Biochemist: The target is nucleoside triphosphate pyrophosphohydrolase, possibly just one domain of it: MTAKETMYKAINTYGVENQMIKTVEELSELSQALCKSLIRLNYTKEKISLEDDLKSVDNIFEEMADVEIMLEQCKIMFQCDKEVNK

The starting design is an 87-residue minibinder: SSVARHLRLLRRRLRIPYLLEYIPIAVVYHISRTARDAKSKIIDEGLDPDEVRAAARAEIRSILAQGKRYYAEAQAELAETERELAQ

Backbone model:
């Protein structure tokens, strides 16, 4: 099953309204993760390990991936067909 | 469900390349910080330079080994994700 087929099935399974709400939720979660990372980097006096550094940014990358998927679903729901590669 | 599983796999496929890009940057940052901290230990704390430098070199070797391991693990996770998506 392709990524696009999966997104069509998700929209049909969960409904447009639910996916729009989920999109807002994921955007809020990304914003929160970014704020938390900035506060930690700017105000902590402690040296962090490579492991803790990677755990922190992995959470940001997870939220970024969630938002990317939700944006693709939004493009489908609103039939926006502008192609990046033009 | 199958949809939920596929969405989780797609998220993994999107996340891991970000991590692969970041790991080398993080390694360089942590090595540079280790070197700067060693200099401070010698100059500001008056610790023995030979001991501080030896400890810093050992820490740098450890950071490089960890970075290599994390990078390889991320590559393996991506390959597994691609295999699962192909099913």
């Amino acid at each position: 099953m392709t990524a696009k087929e999966t997104m069509y099935k998700a929209i049909n399974t969960y409904g447009v309204e639910n996916q729009m709400i989920k999109t807002v939720e994921e955007l809020s979660e990304l914003s929160q993760a970014l704020c938390k990372s900035l506060i930690r980097l700017n105000y902590t006096k402690e040296k962090i390990s490579l492991e803790d550094d990677l755990k922190s940014v992995d959470n940001i990358f997870e939220e970024m991936a969630d938002v990317e998927i939700m944006l693709e679903q939004c493009k489908i729901m609103f039939q926006c067909d502008k192609e990046v590669n033009k | 469900s199958s949809v939920a599983r596929h969405l989780r796999l797609l998220r993994r496929r999107l996340r891991i390349p970000y991590l692969l890009e970041y790991i080398p940057i993080a390694v360089v940052y942590h090595i540079s910080r280790t070197a700067r901290d060693a200099k401070s230990k010698i100059i500001d704390e008056g610790l023995d330079p030979d001991e501080v430098r030896a400890a810093a070199r050992a820490e740098i070797r450890s950071i490089l080994a960890q970075g290599k391991r994390y990078y390889a693990e991320a590559q393996a996770e991506l390959a597994e994700t691609e295999r699962e998506l192909a099913q």

How does it sit?

Structural biologist: All the structures and outcomes here are computed, and none is measured. The binder's first helix lies along a mostly helical surface. Its L10 and L14 cover target A3, T6, A65 and I69, while its R11 and R15 form salt bridges with target D66 and D58. Further along, binder Y18, L19 and Y22 gather around target F61. The second helix adds Y70, against target L50 and L54, and E59, paired with target K47.

Biochemist: With that as the incumbent, what do R15E and I23R do?

Structural biologist: Predicted affinity falls sharply, and no reliable pose emerges. Binder R15 pairs with target D58 and lies against E62, so a glutamate would probably be repelled. I23R also puts a charge where isoleucine meets the target's nonpolar L54. Either change could be responsible, and neither is kept.

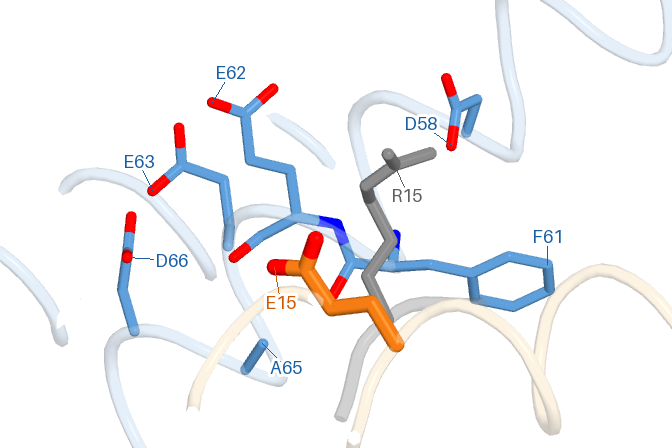
R15E overlaid on the earlier pose near target D58, F61 and E62, with the old side chain gray, the new one orange and target residues blue. These views use one predicted model apiece and draw its polar contacts as dashes; a bond that most other predictions lack is treated as absent in the text.

Biochemist: What about R15H, L19F, T34V and D37E?

Structural biologist: This is expected to be a much weaker binder, so the incumbent stays. The design cannot be placed with confidence. Histidine, shorter and mostly neutral, is unlikely to preserve the salt bridge to target D58, and phenylalanine may crowd target F61. Binder T34 and D37 only graze target K47 beforehand.

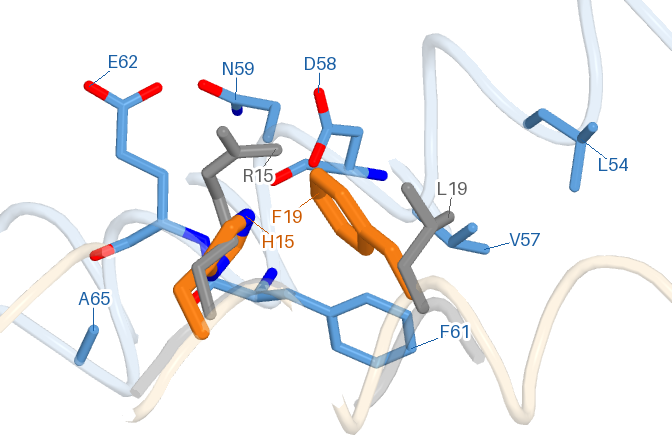
R15H and L19F overlaid on the earlier pose, near target D58, F61 and E62.

Biochemist: How does V28T fare?

Structural biologist: Predicted binding is improved, and this becomes the incumbent. Threonine adds a hydroxyl to a side chain of similar size in the first helix. Neither residue touches the target consistently, so the contacts don't explain the gain.

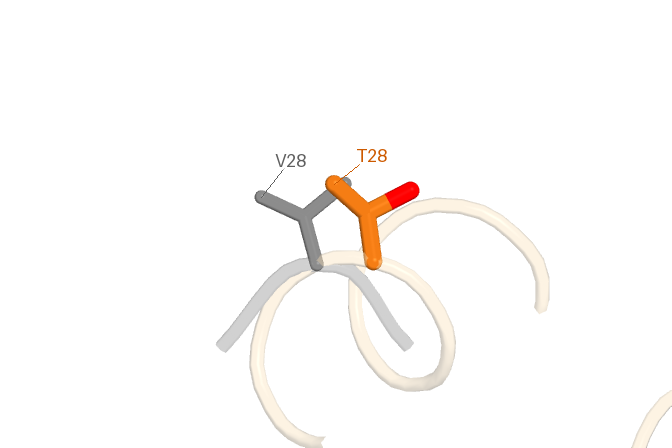
V28T, with no target residue near enough to draw.

Biochemist: And R11F with A26L?

Structural biologist: The pair is computed to be strongly unfavorable and is dropped. Phenylalanine lies against target D66 and I69 but cannot replace arginine's salt bridge. At binder position 26, leucine presses on target L54, which alanine only brushes, while nearby binder Y22 loses both L54 and its hydrogen bond to target D53. Lost charge pairing and crowding may both contribute.

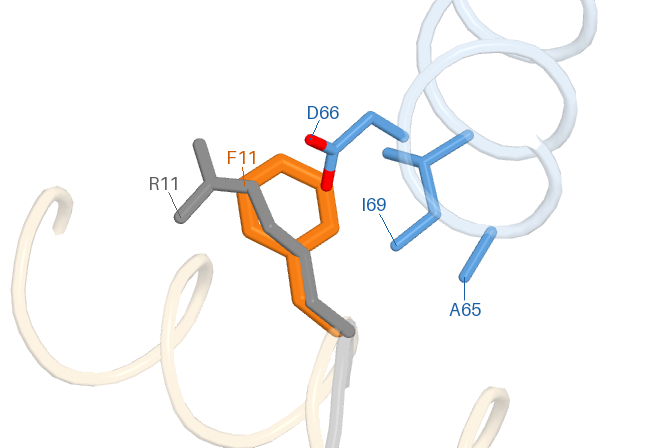
R11F beside target A65, D66 and I69.

Biochemist: What happens with A26Y and R33Q?

Structural biologist: Predicted affinity decreases greatly, and the incumbent stands. The new tyrosine reaches target D53, L54 and V57, but binder Y22 again loses its hydrogen bond, suggesting that bulk at position 26 disturbs it. Glutamine also gives up R33's contact with target K47 and its hydrogen bond to the backbone of target I48.

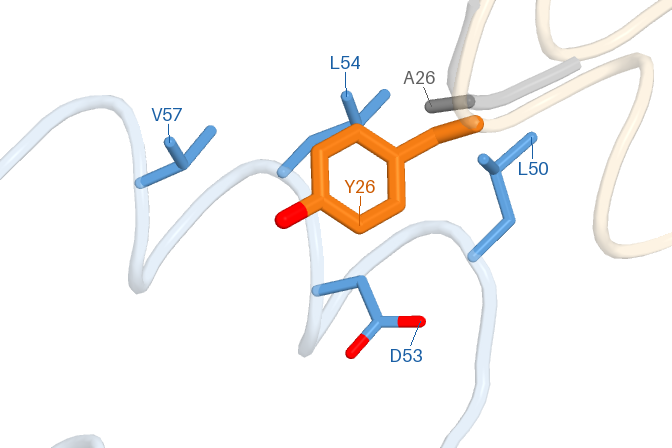
A26Y among target L50, D53, L54 and V57.

Biochemist: How about L10I, L14K, Y22F and I63T?

Structural biologist: Predicted binding is greatly reduced, so none carries forward. Binder F22 keeps the ring contacts with target L54, V57 and F61 but has no hydroxyl for D53. Binder K14 trades contact with target A65 for a salt bridge to E68. Binder I10 adds target I69, and position 63 remains marginal. The changes at 14 and 22 look likeliest to matter, though neither is isolated here.

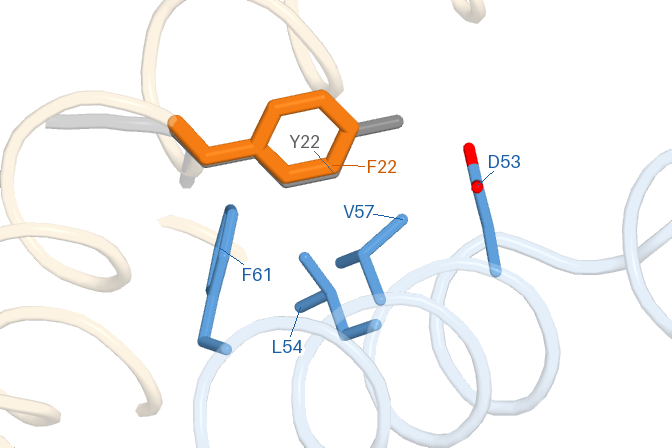
Y22F with target D53, L54, V57 and F61.

Biochemist: What do I25K and E59R give?

Structural biologist: Predicted affinity rises, making this the incumbent. Binder E59's salt bridge to target K47 disappears, and neither new side chain makes a lasting target contact. That bridge seems dispensable, but the contacts leave the improvement unexplained.

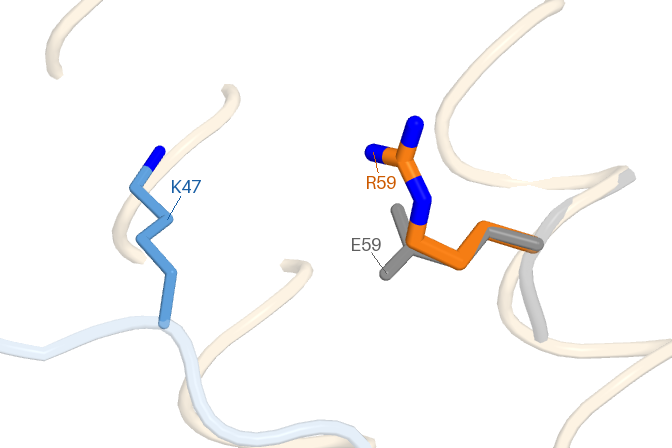
E59R and target K47.

Biochemist: And S1Q with H30Y?

Structural biologist: The design is expected to be a weaker binder and is set aside. Tyrosine retains histidine's contacts with target I48, L50 and D53, including the hydrogen bond, and adds S49. At the binder's tip, glutamine loses only a glancing contact with target Y14. Nothing there clearly accounts for the decline.

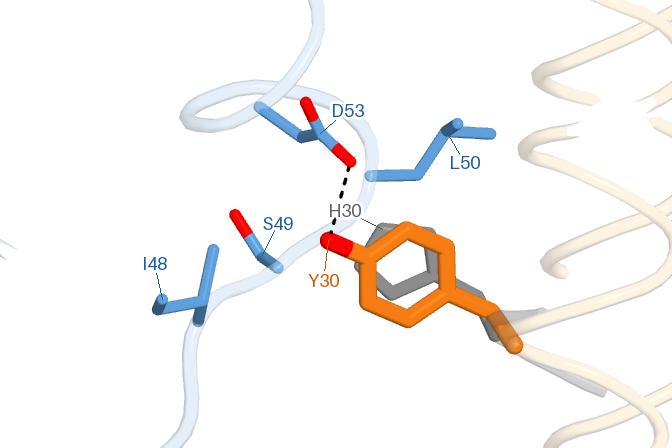
H30Y beside target I48, S49, L50 and D53.

Biochemist: What follows from L10R, L14F, L19A and Q66L?

Structural biologist: Predicted affinity falls steeply, leaving the incumbent in place. Binder R10 leaves target A3 and T6 for I69 and a salt bridge with E72, and the bulkier F14 spreads onto target E68 and E72. Binder A19 retains target F61 but loses D58, while position 66 stays peripheral. The new contacts apparently cannot replace the fit of the original leucines.

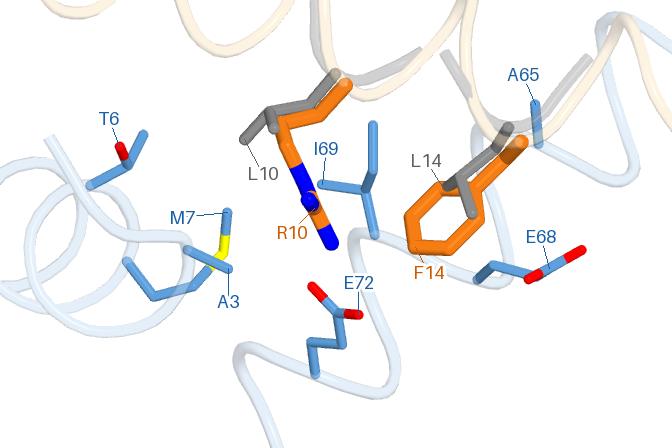
L14F and L10R near target A3, T6, A65, E68, I69 and E72.

Biochemist: What about E21G and Y70K?

Structural biologist: Predicted binding is essentially unchanged, and the incumbent is retained. Binder position 21 has no stable target contact either way. Lysine at 70 keeps target L54 but loses L50, which binder Q66 now meets, perhaps compensating.

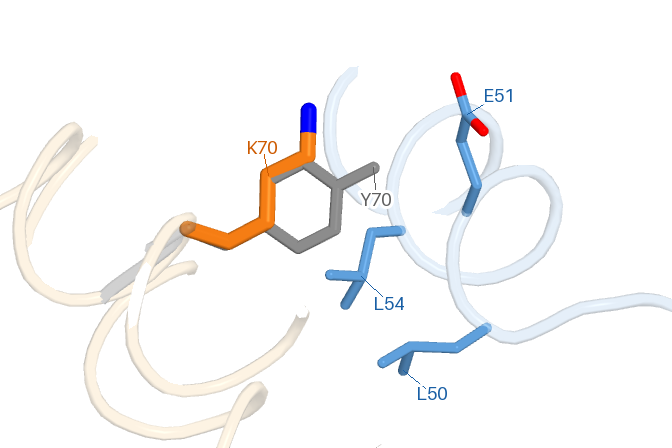
Y70K beside target L50, E51 and L54.

Biochemist: How do H6M, R15Q, Y18M and L19M fare?

Structural biologist: Together they are computed to be highly unfavorable and are discarded. Binder M6 loses target M1 and T6. Binder Q15 hydrogen-bonds to target D58 in place of a salt bridge, and binder M18 loses tyrosine's hydrogen bond to target E68. Although binder M19 reaches more of the target, the pose shifts, so the original polar side chains may help hold the helix in register.

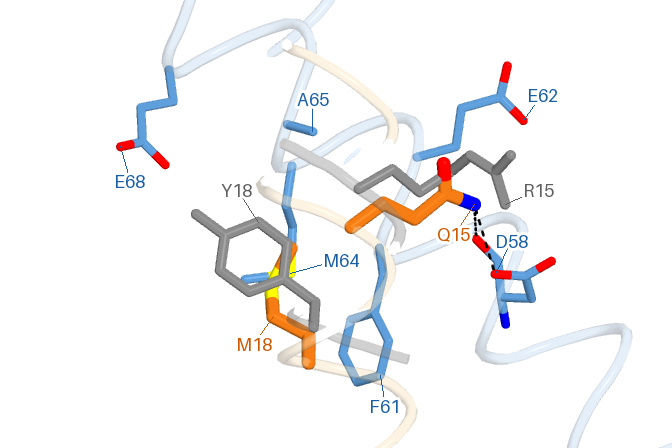
R15Q and Y18M near target D58, F61, E62, M64 and E68.

Biochemist: And R11L with D37E?

Structural biologist: Predicted affinity decreases, so neither is adopted. Leucine rests on target A65, D66 and I69 without the salt bridge, while binder position 37 merely moves its faint contact from target K47 to E46. As with R11F, a nonpolar side chain seems a poor substitute for a positive charge beside target D66.

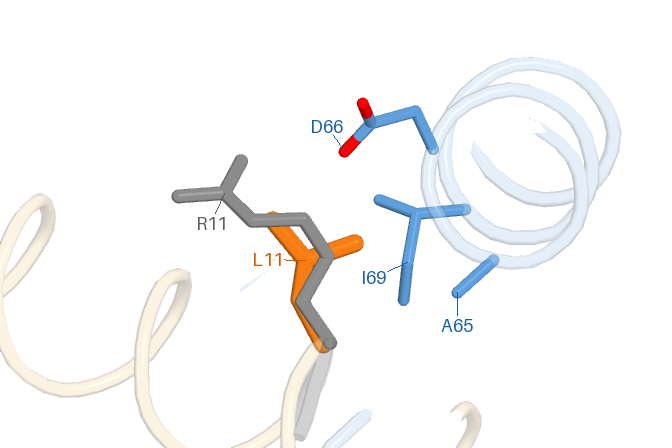
R11L against target A65, D66 and I69.

Biochemist: What do P17Q, I31V, A35G and L47E do?

Structural biologist: Predicted affinity increases, and all four enter the incumbent. None of these positions holds a steady target contact before or after. Elsewhere, binder L14, Y18 and V27 gain contacts with target E68, A65 and L50 respectively, while binder R15 loses some packing against target D58. Removing proline might regularize the first helix, and glutamate may suit the binder's loop, but no single change can take the credit.

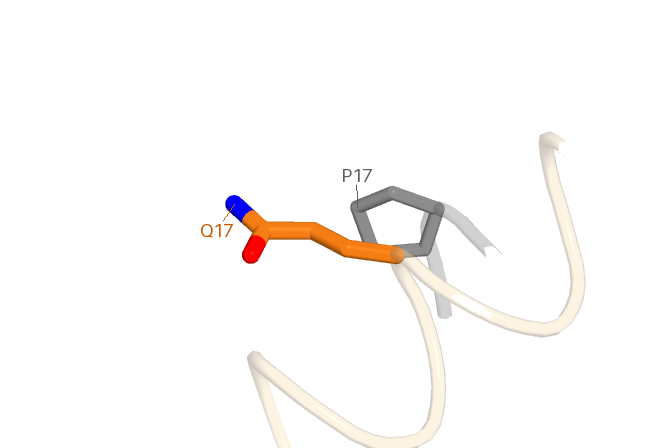
P17Q, with no target residue within drawing range.

Biochemist: What does L7Y do together with L10D, Y18R and I63D?

Structural biologist: Predicted binding is severely reduced, and the incumbent holds. Binder position 7 switches from target T6 to I69, and D10 largely loses leucine's hold on target A3 and T6. Binder R18 forms a salt bridge with target E68 but loses A65, while binder D63 brings a charge against target L50. Placing carboxylates against nonpolar surface is probably part of the cost.

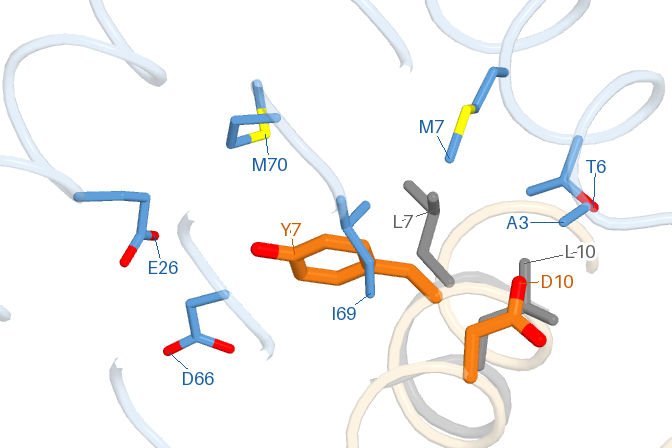
L7Y and L10D near target A3, T6, M7 and I69.

Biochemist: And L14K alone?

Structural biologist: It is computed to be unfavorable, so leucine stays. Lysine gains a salt bridge to target E68 and keeps A65, but loses I69. Because this change is isolated, it suggests that hydrophobic packing is worth more here than an added charge pair.

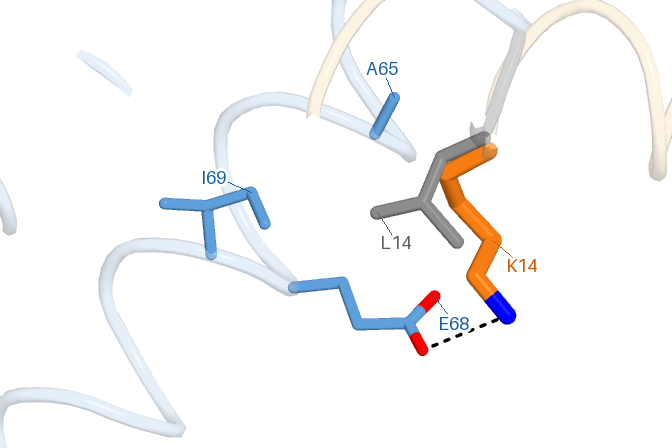
L14K with target A65, E68 and I69.

Biochemist: How about I23V?

Structural biologist: Predicted affinity is about the same, and the incumbent keeps isoleucine. Valine, one carbon smaller, still meets target L54, although binder Y70 loses target L50. This position seems to tolerate a slightly smaller hydrophobe.

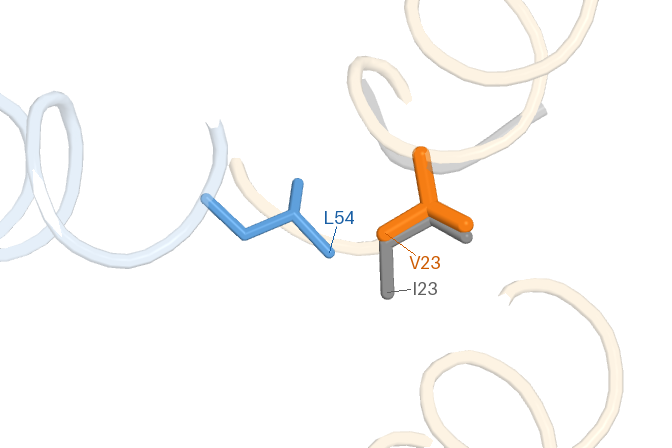
I23V beside target L54.

Biochemist: What happens with L10A, L14E, L19S and D37R?

Structural biologist: This is expected to be a far weaker binder and is not kept. Without a dependable pose, the explanation rests on the old contacts. Three leucines that cover target A3, T6, F61, A65 and I69 become small or polar. Binder E14 could also repel target E68, and R37 would face target K47, which pairs with D37 in the incumbent.

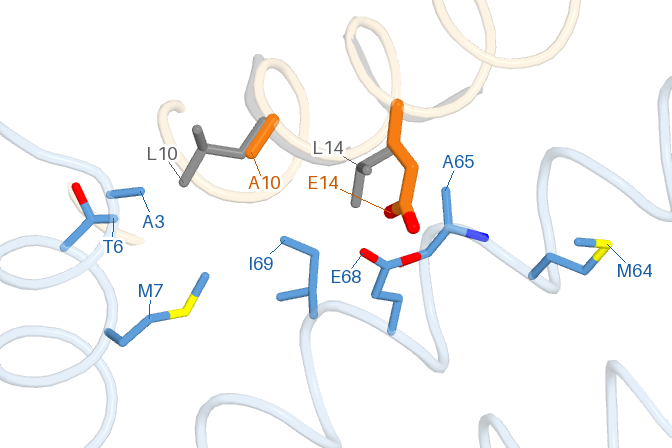
L14E and L10A overlaid on the earlier pose, near target A3, T6, A65, E68 and I69.

Biochemist: Which design is best overall?

Structural biologist: The one carrying P17Q, I25K, V28T, I31V, A35G, L47E and E59R: SSVARHLRLLRRRLRIQYLLEYIPKAVTYHVSRTGRDAKSKIIDEGEDPDEVRAAARARIRSILAQGKRYYAEAQAELAETERELAQ

It is expected to be a much stronger binder than the start, and its interface is modelled with confidence. None of the changed side chains contacts the target steadily, so their benefit is presumably indirect.

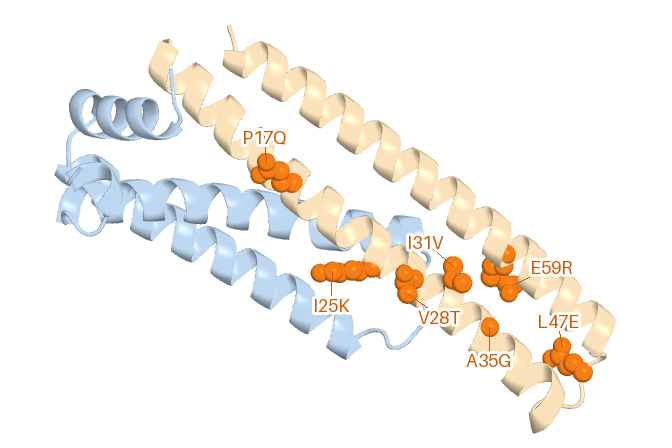
The whole final complex, with the target pale blue, the binder pale orange and side chains that differ from the start as orange spheres.

Biochemist: So what does this target want from a binder?

Structural biologist: The predictions favor a long helix that covers nonpolar patches and pairs with the acids beside them. That means leucines at binder 10, 14 and 19, arginines at 11 and 15 for target D66 and D58, and tyrosines at 18 and 22 that flank target F61 and hydrogen-bond to E68 and D53. They also favor isoleucine or valine at binder 23, a small residue at 26, and H30, R33 and D37 near the target loop containing K47 and I48.

They disfavor removing those arginines or tyrosine hydroxyls, adding bulk at binder 26, and putting charges at 10 or 14, even when a salt bridge results. Most of these preferences are inferred from grouped changes, with leucine over lysine at 14 the most directly supported.